Reshaping a helical minibinder against a DUF3081 protein

A phenylalanine on a strand marks this site on the DUF3081 domain-containing protein from Thalassotalea. It lies near a leucine and an aspartate-rich loop, while helical residues, a tyrosine and an arginine fill out the surface.

Target sequence: MQEAIDVKQALRVCNKIMSHGQRLDGAYKLGDLTAQSDYDGYTLTLADHAVTLSIFFHNKHQLDCKRAIELDAFLQKVEKLDKKNFS

Starting minibinder, 92 residues: SKLAERAAKILEEKEKEFKKLVKLIKEKAKSLENYPELKKKLDKFSDESLKKLREFAKKMDDPEEIQELNIRFLIYMNMLYVLLDELEEKNN

Folding the sequences together gives this model.
Amino acid sequence: MQEAIDVKQALRVCNKIMSHGQRLDGAYKLGDLTAQSDYDGYTLTLADHAVTLSIFFHNKHQLDCKRAIELDAFLQKVEKLDKKNFS
Amino acid sequence: SKLAERAAKILEEKEKEFKKLVKLIKEKAKSLENYPELKKKLDKFSDESLKKLREFAKKMDDPEEIQELNIRFLIYMNMLYVLLDELEEKNN
Repeated sequence: MQEAIDVKQALRVCNKIMSHGQRLDGAYKLGDLTAQSDYDGYTLTLADHAVTLSIFFHNKHQLDCKRAIELDAFLQKVEKLDKKNFS
Repeated sequence: SKLAERAAKILEEKEKEFKKLVKLIKEKAKSLENYPELKKKLDKFSDESLKKLREFAKKMDDPEEIQELNIRFLIYMNMLYVLLDELEEKNN
């Protein structure tokens, strides 16, 4: 699956989830989105119930998703949270 | 406290990685006409990021907050990698 992911947007959203979300089981959750790291602190994960976006060093990423409609819904949630003001 | 000492040790290693990447970005950016402005912004980002990580590590009172330290570190590191990729695109 070829993905055009806005990594800067994803990082901004992870930062918002960590800053304004609820800490739960070693992760942070805000709305339907979860941000977490692996145990060694080298992989950042942004996910909902159906889609997982893993971000590695050097602007590398991997997207795990079974269906395109679920990917679209995930990307809309990310964009919506990126545009939301927390002030 | 013992938790703060463990967090400081983890942070020491991660700060080395962070600073190494900042140095690499500076080495690749030195030839740019806008390098003085870039260096100023990069040094500010570096100083603020490391300060925030150190302050968080000192305030920790829950072992699960080690994961928050990792998440913060990963966010800052990946922001540097995005900048590095943008610099390599401009040099082409």

The binder meets the target mainly through its third helix, which holds every changed residue unless noted. Each mutant is made from, and compared with, the best design so far, called the template. All structures and verdicts on binding here are computed, and none has been measured.

1. K39L + N70H. Lys39, on the second helix, has no lasting contact with the target, and Asn70 rests on target Gly41. The pair is expected to help, and the mutant becomes the template. Leu39 stays out of the interface, while His70 touches target Asp40 as well as Gly41. The ring may cover this loop more fully, though an indirect effect of Leu39 cannot be excluded.

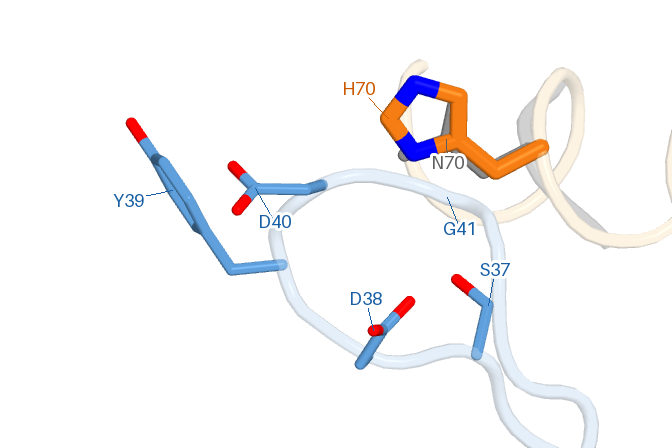
N70H beside target Asp40 and Gly41, with the old side chain gray, the new one orange and target residues blue. Dashes in these pictures mark polar contacts in a single prediction; some don't hold up in repeat predictions, and the text doesn't count them.

2. I71L + L74F. Ile71 lies against target Tyr28, Gln36 and Ser37. Leu74 sits among target Ser37, Phe57 and the stretch from Gly41 to Leu44. By the model, this mutant is less likely to bind, and it cannot be placed on the target with confidence. A rigid ring may be too bulky for the space around Leu74, but the two changes are not separated.

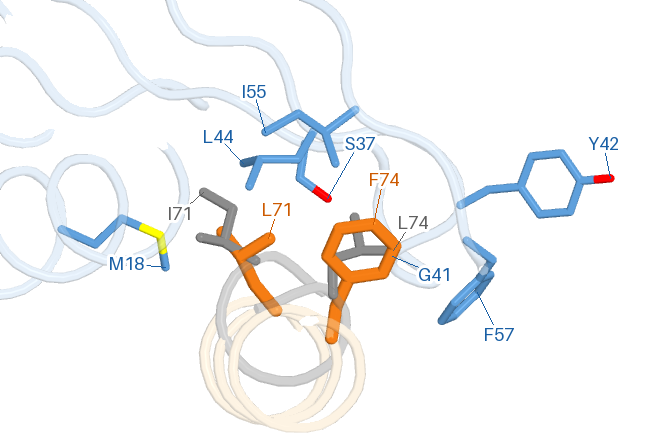
I71L + L74F with target Met18, Ser37, Leu44 and Phe57.

3. R72K + L74W. Arg72 leans on target Met18, and Leu74 occupies its pocket by target Leu44 and Phe57. Predicted affinity falls sharply, and no reliable binding arrangement emerges. Lysine keeps the positive charge, so suspicion rests mainly on tryptophan, which is larger even than phenylalanine.

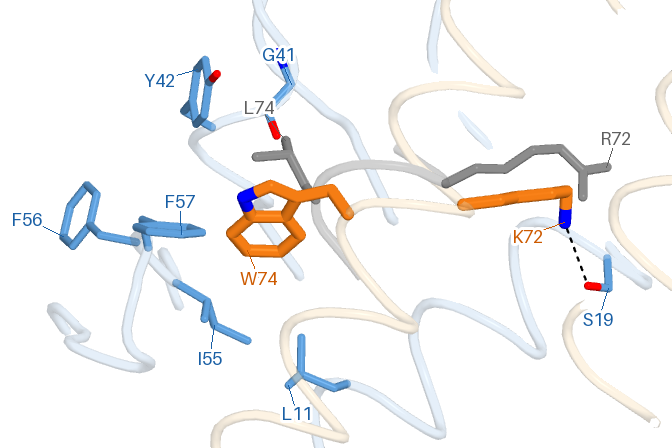
R72K + L74W with target Gly41, Tyr42, Ile55 and Phe57.

4. E68R + I71L. Glu68 hydrogen-bonds to target Tyr28, and Ile71 touches that ring along with target Gln36 and Ser37. The result is expected to be a much stronger binder and is the new template. Arg68 stretches across target Arg23, Gly26 and Tyr28 and hydrogen-bonds to the backbone of target Ala27. Leu71 meets target Tyr28, Ala35 and Gln36. Arginine's reach seems to outweigh its like charge with target Arg23, perhaps because binder Asp61 now forms a salt bridge there. Leucine is evidently acceptable at 71, which points to Phe74 as the problem in mutant 2.

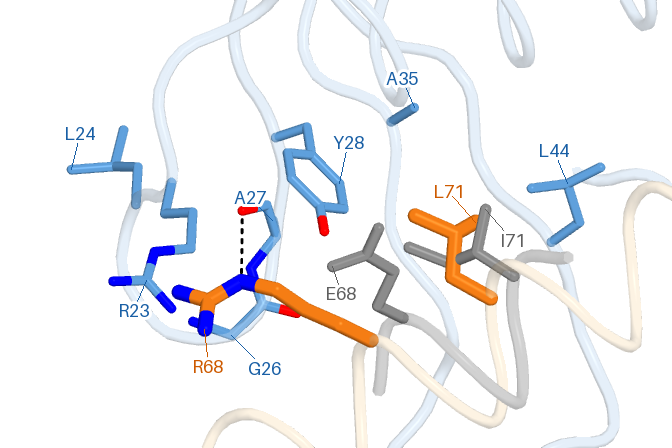
E68R + I71L with target Arg23, Gly26, Ala27, Tyr28 and Ala35.

5. Q67E + H70R. Gln67 touches target Gly26 and hydrogen-bonds to the backbone of target Ser37, while His70 covers target Gly41. These changes are expected to hurt badly. Neither new side chain holds a contact, and the bridge from binder Asp61 to target Arg23 disappears. Glutamate lacks glutamine's hydrogen-bond donor and may be repelled by the target's aspartate-rich loop.

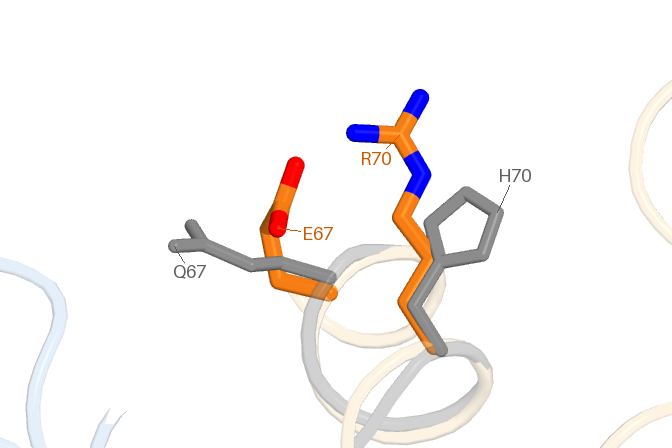
Q67E + H70R, with the old binder laid onto the new pose and no target residue near enough to draw.

6. H70A + L74V. His70 and Leu74 both touch target Gly41, with the leucine also reaching target Leu44, Phe57 and their neighbors. The model makes this mutant far less likely to bind. Ala70 loses touch with the target, and Val74 keeps only Gly41 and Leu44. Shortening two side chains a helical turn apart probably leaves a gap.

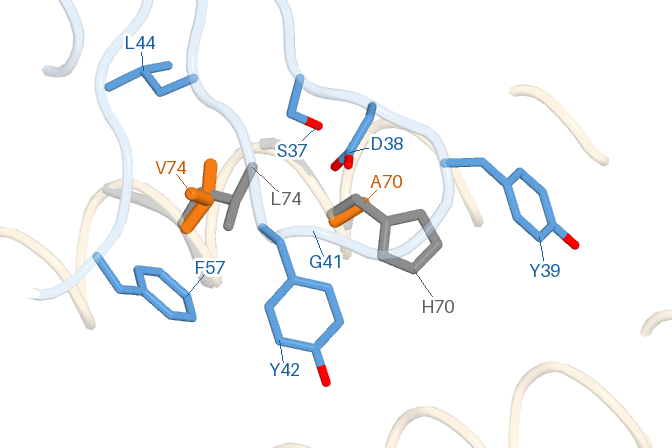
H70A + L74V with target Gly41, Tyr42, Leu44 and Phe57.

7. E64S + R68Q + L71S + I75M. Glu64 sits near the like-charged target Asp25, Arg68 and Leu71 share target Tyr28, and Ile75 contacts target Cys14, Asn15, Met18 and Leu44. A steep reduction in affinity is expected, with no dependable placement of the binder. Small, polar serine would give up the nonpolar packing at 71, but any of the four changes could contribute.

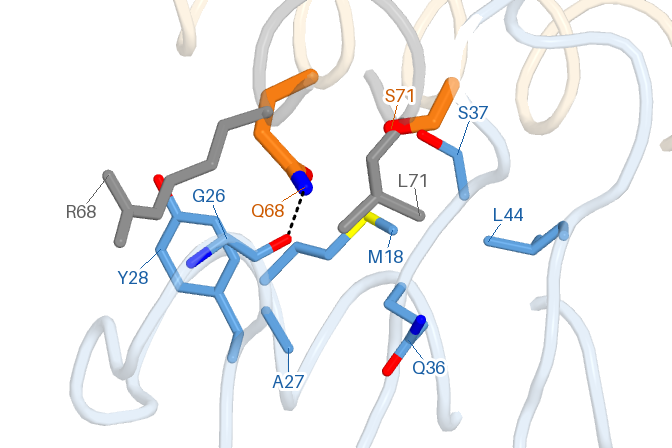
R68Q and L71S with target Met18, Ala27, Tyr28 and Gln36.

8. Q67M + L71I + R72Q + L74Q. Gln67 bonds to the backbone of target Ser37, Leu71 packs by target Tyr28, Arg72 hydrogen-bonds to that tyrosine, and Leu74 fills its pocket. This mutant is expected to be a weaker binder. Met67 and Gln72 keep some packing but lose those bonds, while Ile71 reaches target Met18 and Leu44. Gln74 hydrogen-bonds to target Ser37 and the backbone of Tyr42, Thr43 and Leu44. These bonds may only partly repay the cost of taking an amide out of water.

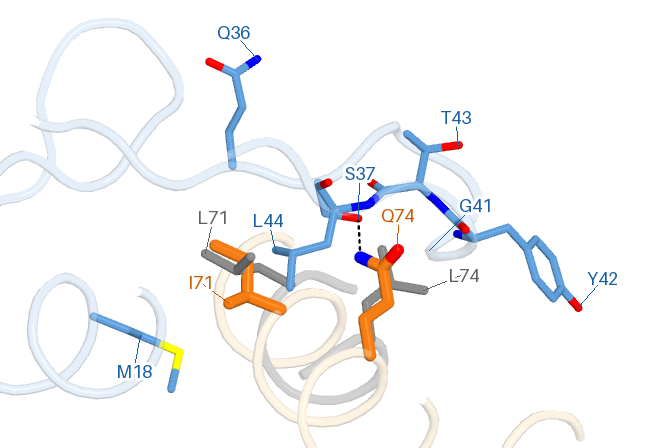
L71I and L74Q with target Met18, Ser37, Tyr42, Thr43 and Leu44.

9. K44D + D47N. Both Lys44 and Asp47 belong to the second helix and make no persistent target contact. Predicted binding is essentially unchanged, and the template stays. The replacements also remain clear of the target, which probably explains why altering their charges matters so little.

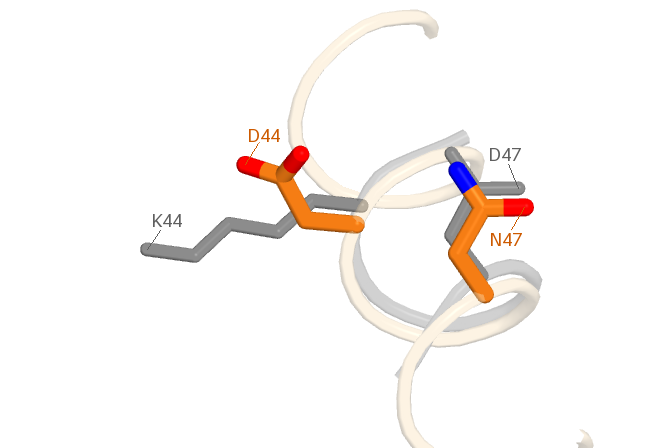
K44D + D47N, with no target residue near enough to draw.

10. R72A + L74R + M79N + Y81W. Arg72 touches target Met18 and Tyr28, and Leu74 is in its pocket. Met79 lies on target Leu11 and Asn15, and Tyr81 on target Phe57 and His58. The set is expected to hurt greatly, and the model finds no convincing complex. Burying a charge at 74 is one plausible cause, and lost packing at 72 and 79 is another.

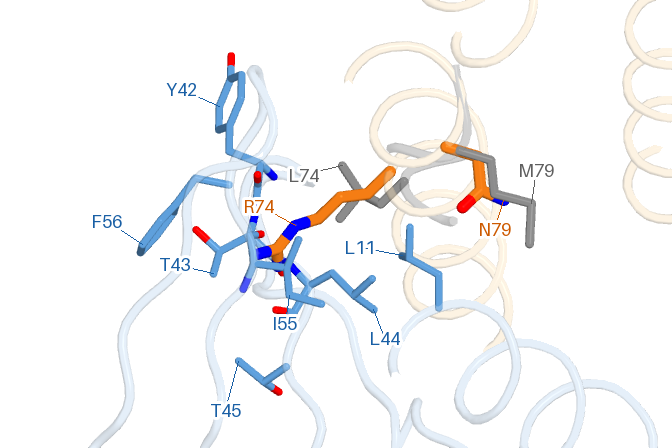
L74R and M79N near target Leu11, Tyr42 and Leu44, with the mutant laid onto the template's pose.

11. L74F + V82F. Leu74 packs beside target Phe57, and Val82 rests against target Lys8. Binding becomes much less likely, by the model, and the binder's position is uncertain. As in mutants 2 and 3, an aromatic ring may overfill the pocket at 74. The part played by Phe82 is unknown.

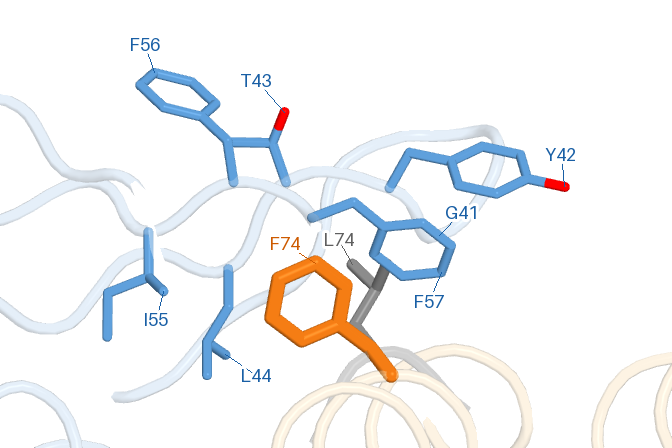
L74F with target Tyr42, Leu44, Ile55 and Phe57.

12. K2E + S46A + D47N + H70R. Lys2 on the first helix and Ser46 and Asp47 on the second are out of contact, while His70 lies on target Gly41. Together the changes are expected to enhance affinity, and all four enter the template. Only Arg70 touches the target, still at Gly41. Binder Gln67 shifts to bond with the backbone of target Asp38, and binder Asp62 bridges to target Arg23. Positive charge may suit the acidic loop, and alanine may steady the second helix. With arginine accepted at 70, Q67E becomes the likelier culprit in mutant 5.

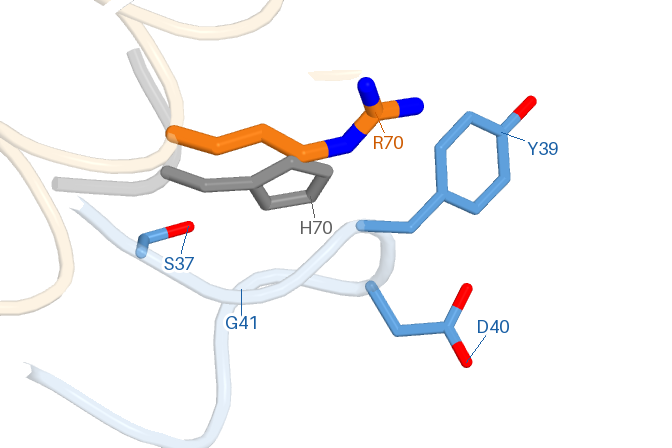
H70R with target Ser37, Tyr39, Asp40 and Gly41.

13. I25N + R72L. Ile25, on the first helix, has no regular target contact, whereas Arg72 packs against target Met18 and hydrogen-bonds to target Tyr28. The mutant is expected to bind more weakly. Leu72 retains Met18 but cannot make the hydrogen bond, and binder Asp61 loses its salt bridge. Asn25, still away from the target, might also disturb the binder's own packing.

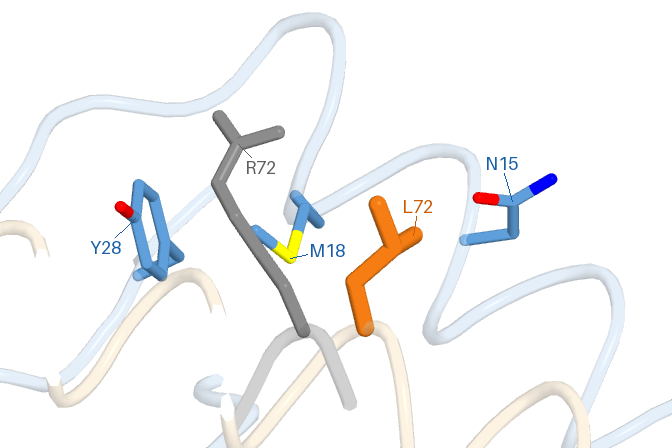
R72L with target Asn15, Met18 and Tyr28.

14. R72Y + I75E + D85N + E86P. Arg72 and Ile75 both contact target Met18, Asp85 touches target Asn59, and Glu86 forms a salt bridge with target Lys8. Expected affinity drops heavily, and no trustworthy complex is predicted. Glutamate at 75 would put charge on a largely nonpolar patch, while proline at 86 removes the bridging charge and could break the helix.

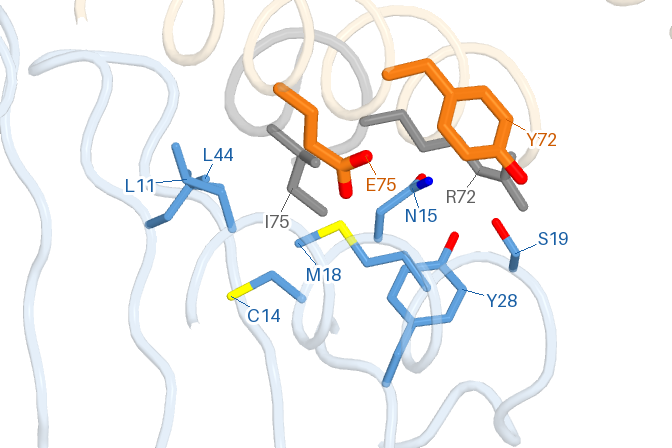
R72Y and I75E with target Cys14, Met18, Tyr28 and Leu44.

15. R72L + M77V. Arg72 links target Met18 and Tyr28, and Met77 lies against target Phe57. A far weaker binder is expected. Leu72 again lacks the bond to Tyr28, though Val77 still touches Phe57. Because mutant 13 shares R72L and suffers less, valine probably adds to the damage. It is shorter than methionine and less suited to a helix.

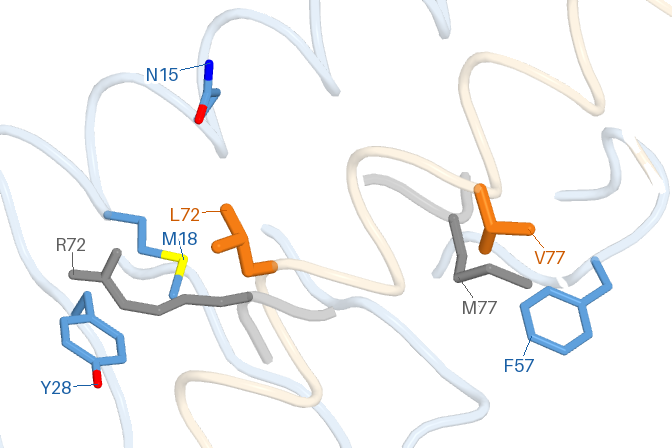
R72L + M77V with target Met18, Tyr28 and Phe57.

16. D62K + Q67Y + R68K + R72N. Asp62, in a binder loop, pairs with target Arg23. Gln67 hydrogen-bonds to target Ser37 and the backbone of Asp38 and Tyr39, Arg68 to the backbone of target Ala27, and Arg72 to target Tyr28. The combination is expected to reduce affinity severely. Lys62 makes no lasting contact, and Tyr67 moves over to target Arg23, Gly26 and Tyr28, bonding to the Gly26 backbone. Lys68 and Asn72 pack without their former bonds. Dismantling this polar network, including binder Asp61's salt bridge, probably costs more than the tyrosine returns.

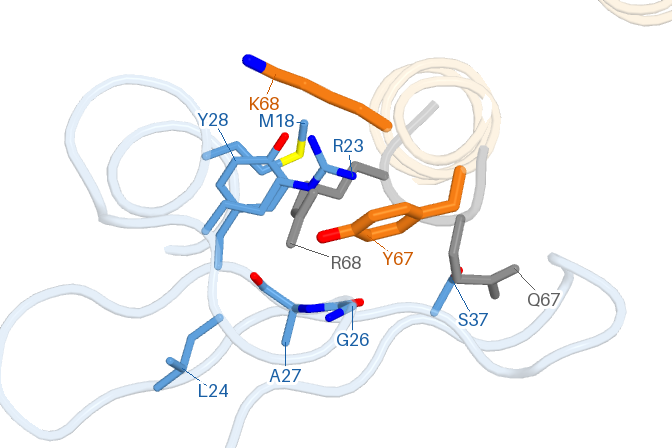
Q67Y and R68K with target Met18, Arg23, Gly26 and Tyr28.

17. R70L + L74I. Arg70 sits on target Gly41, next to the pocket holding Leu74. By the model, the mutant is much less likely to bind. Both replacements touch the same target residues as before, so their contacts do not explain the loss. Binder Asp61's salt bridge and Gln67's bond to target Asp38 vanish, suggesting that altered branching at 74 or lost charge at 70 shifts the helix.

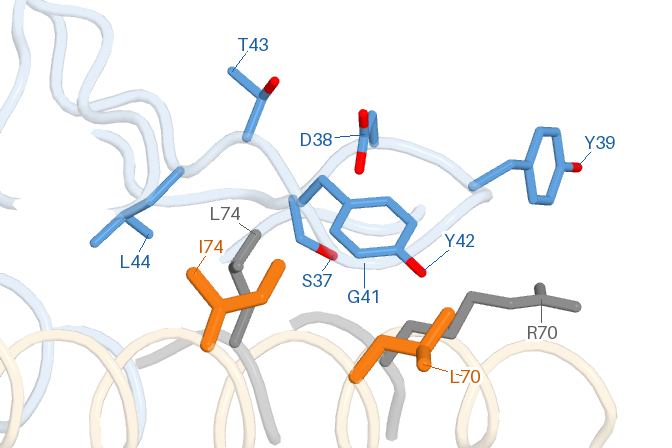
R70L + L74I with target Ser37, Gly41, Tyr42 and Leu44.

The best design is mutant 12, which carries K2E + K39L + S46A + D47N + E68R + N70R + I71L relative to the start. It is expected to be a far stronger binder than the starting design, and its interface is predicted with confidence.

Final sequence: SELAERAAKILEEKEKEFKKLVKLIKEKAKSLENYPELLKKLDKFANESLKKLREFAKKMDDPEEIQRLRLRFLIYMNMLYVLLDELEEKNN

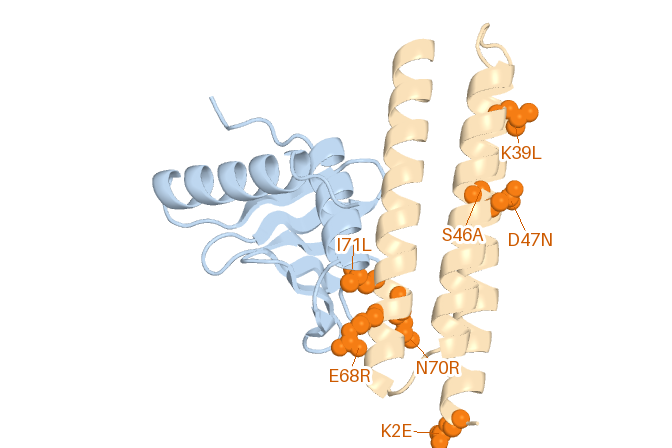
The final complex, with the target pale blue, the binder pale orange and side chains that differ from the start as orange spheres.

The predictions favor a helix with a nonpolar center and polar edges. Leucine at binder position 74 suits the pocket by target Leu44 and Phe57. Every mutant replacing it fares worse, although none changes it alone. Around it, the model prefers Leu71 against target Tyr28, Ile75 against target Met18 and Leu44, and Met77 and Tyr81 against target Phe57.

At the edges, the predictions favor Gln67 and a long, basic residue at 70 along the target's acidic loop, with Arg68 and Arg72 hydrogen-bonding to target Ala27 and Tyr28. Acidic binder residues at 61, 62 and 65 pair with target Arg23, and Glu86 with target Lys8. They argue against aromatic, charged or beta-branched residues at 74, polar ones at 71 and 75, glutamate at 67 and valine at 77. Since changes always come in groups, these preferences are firmest where several mutants agree.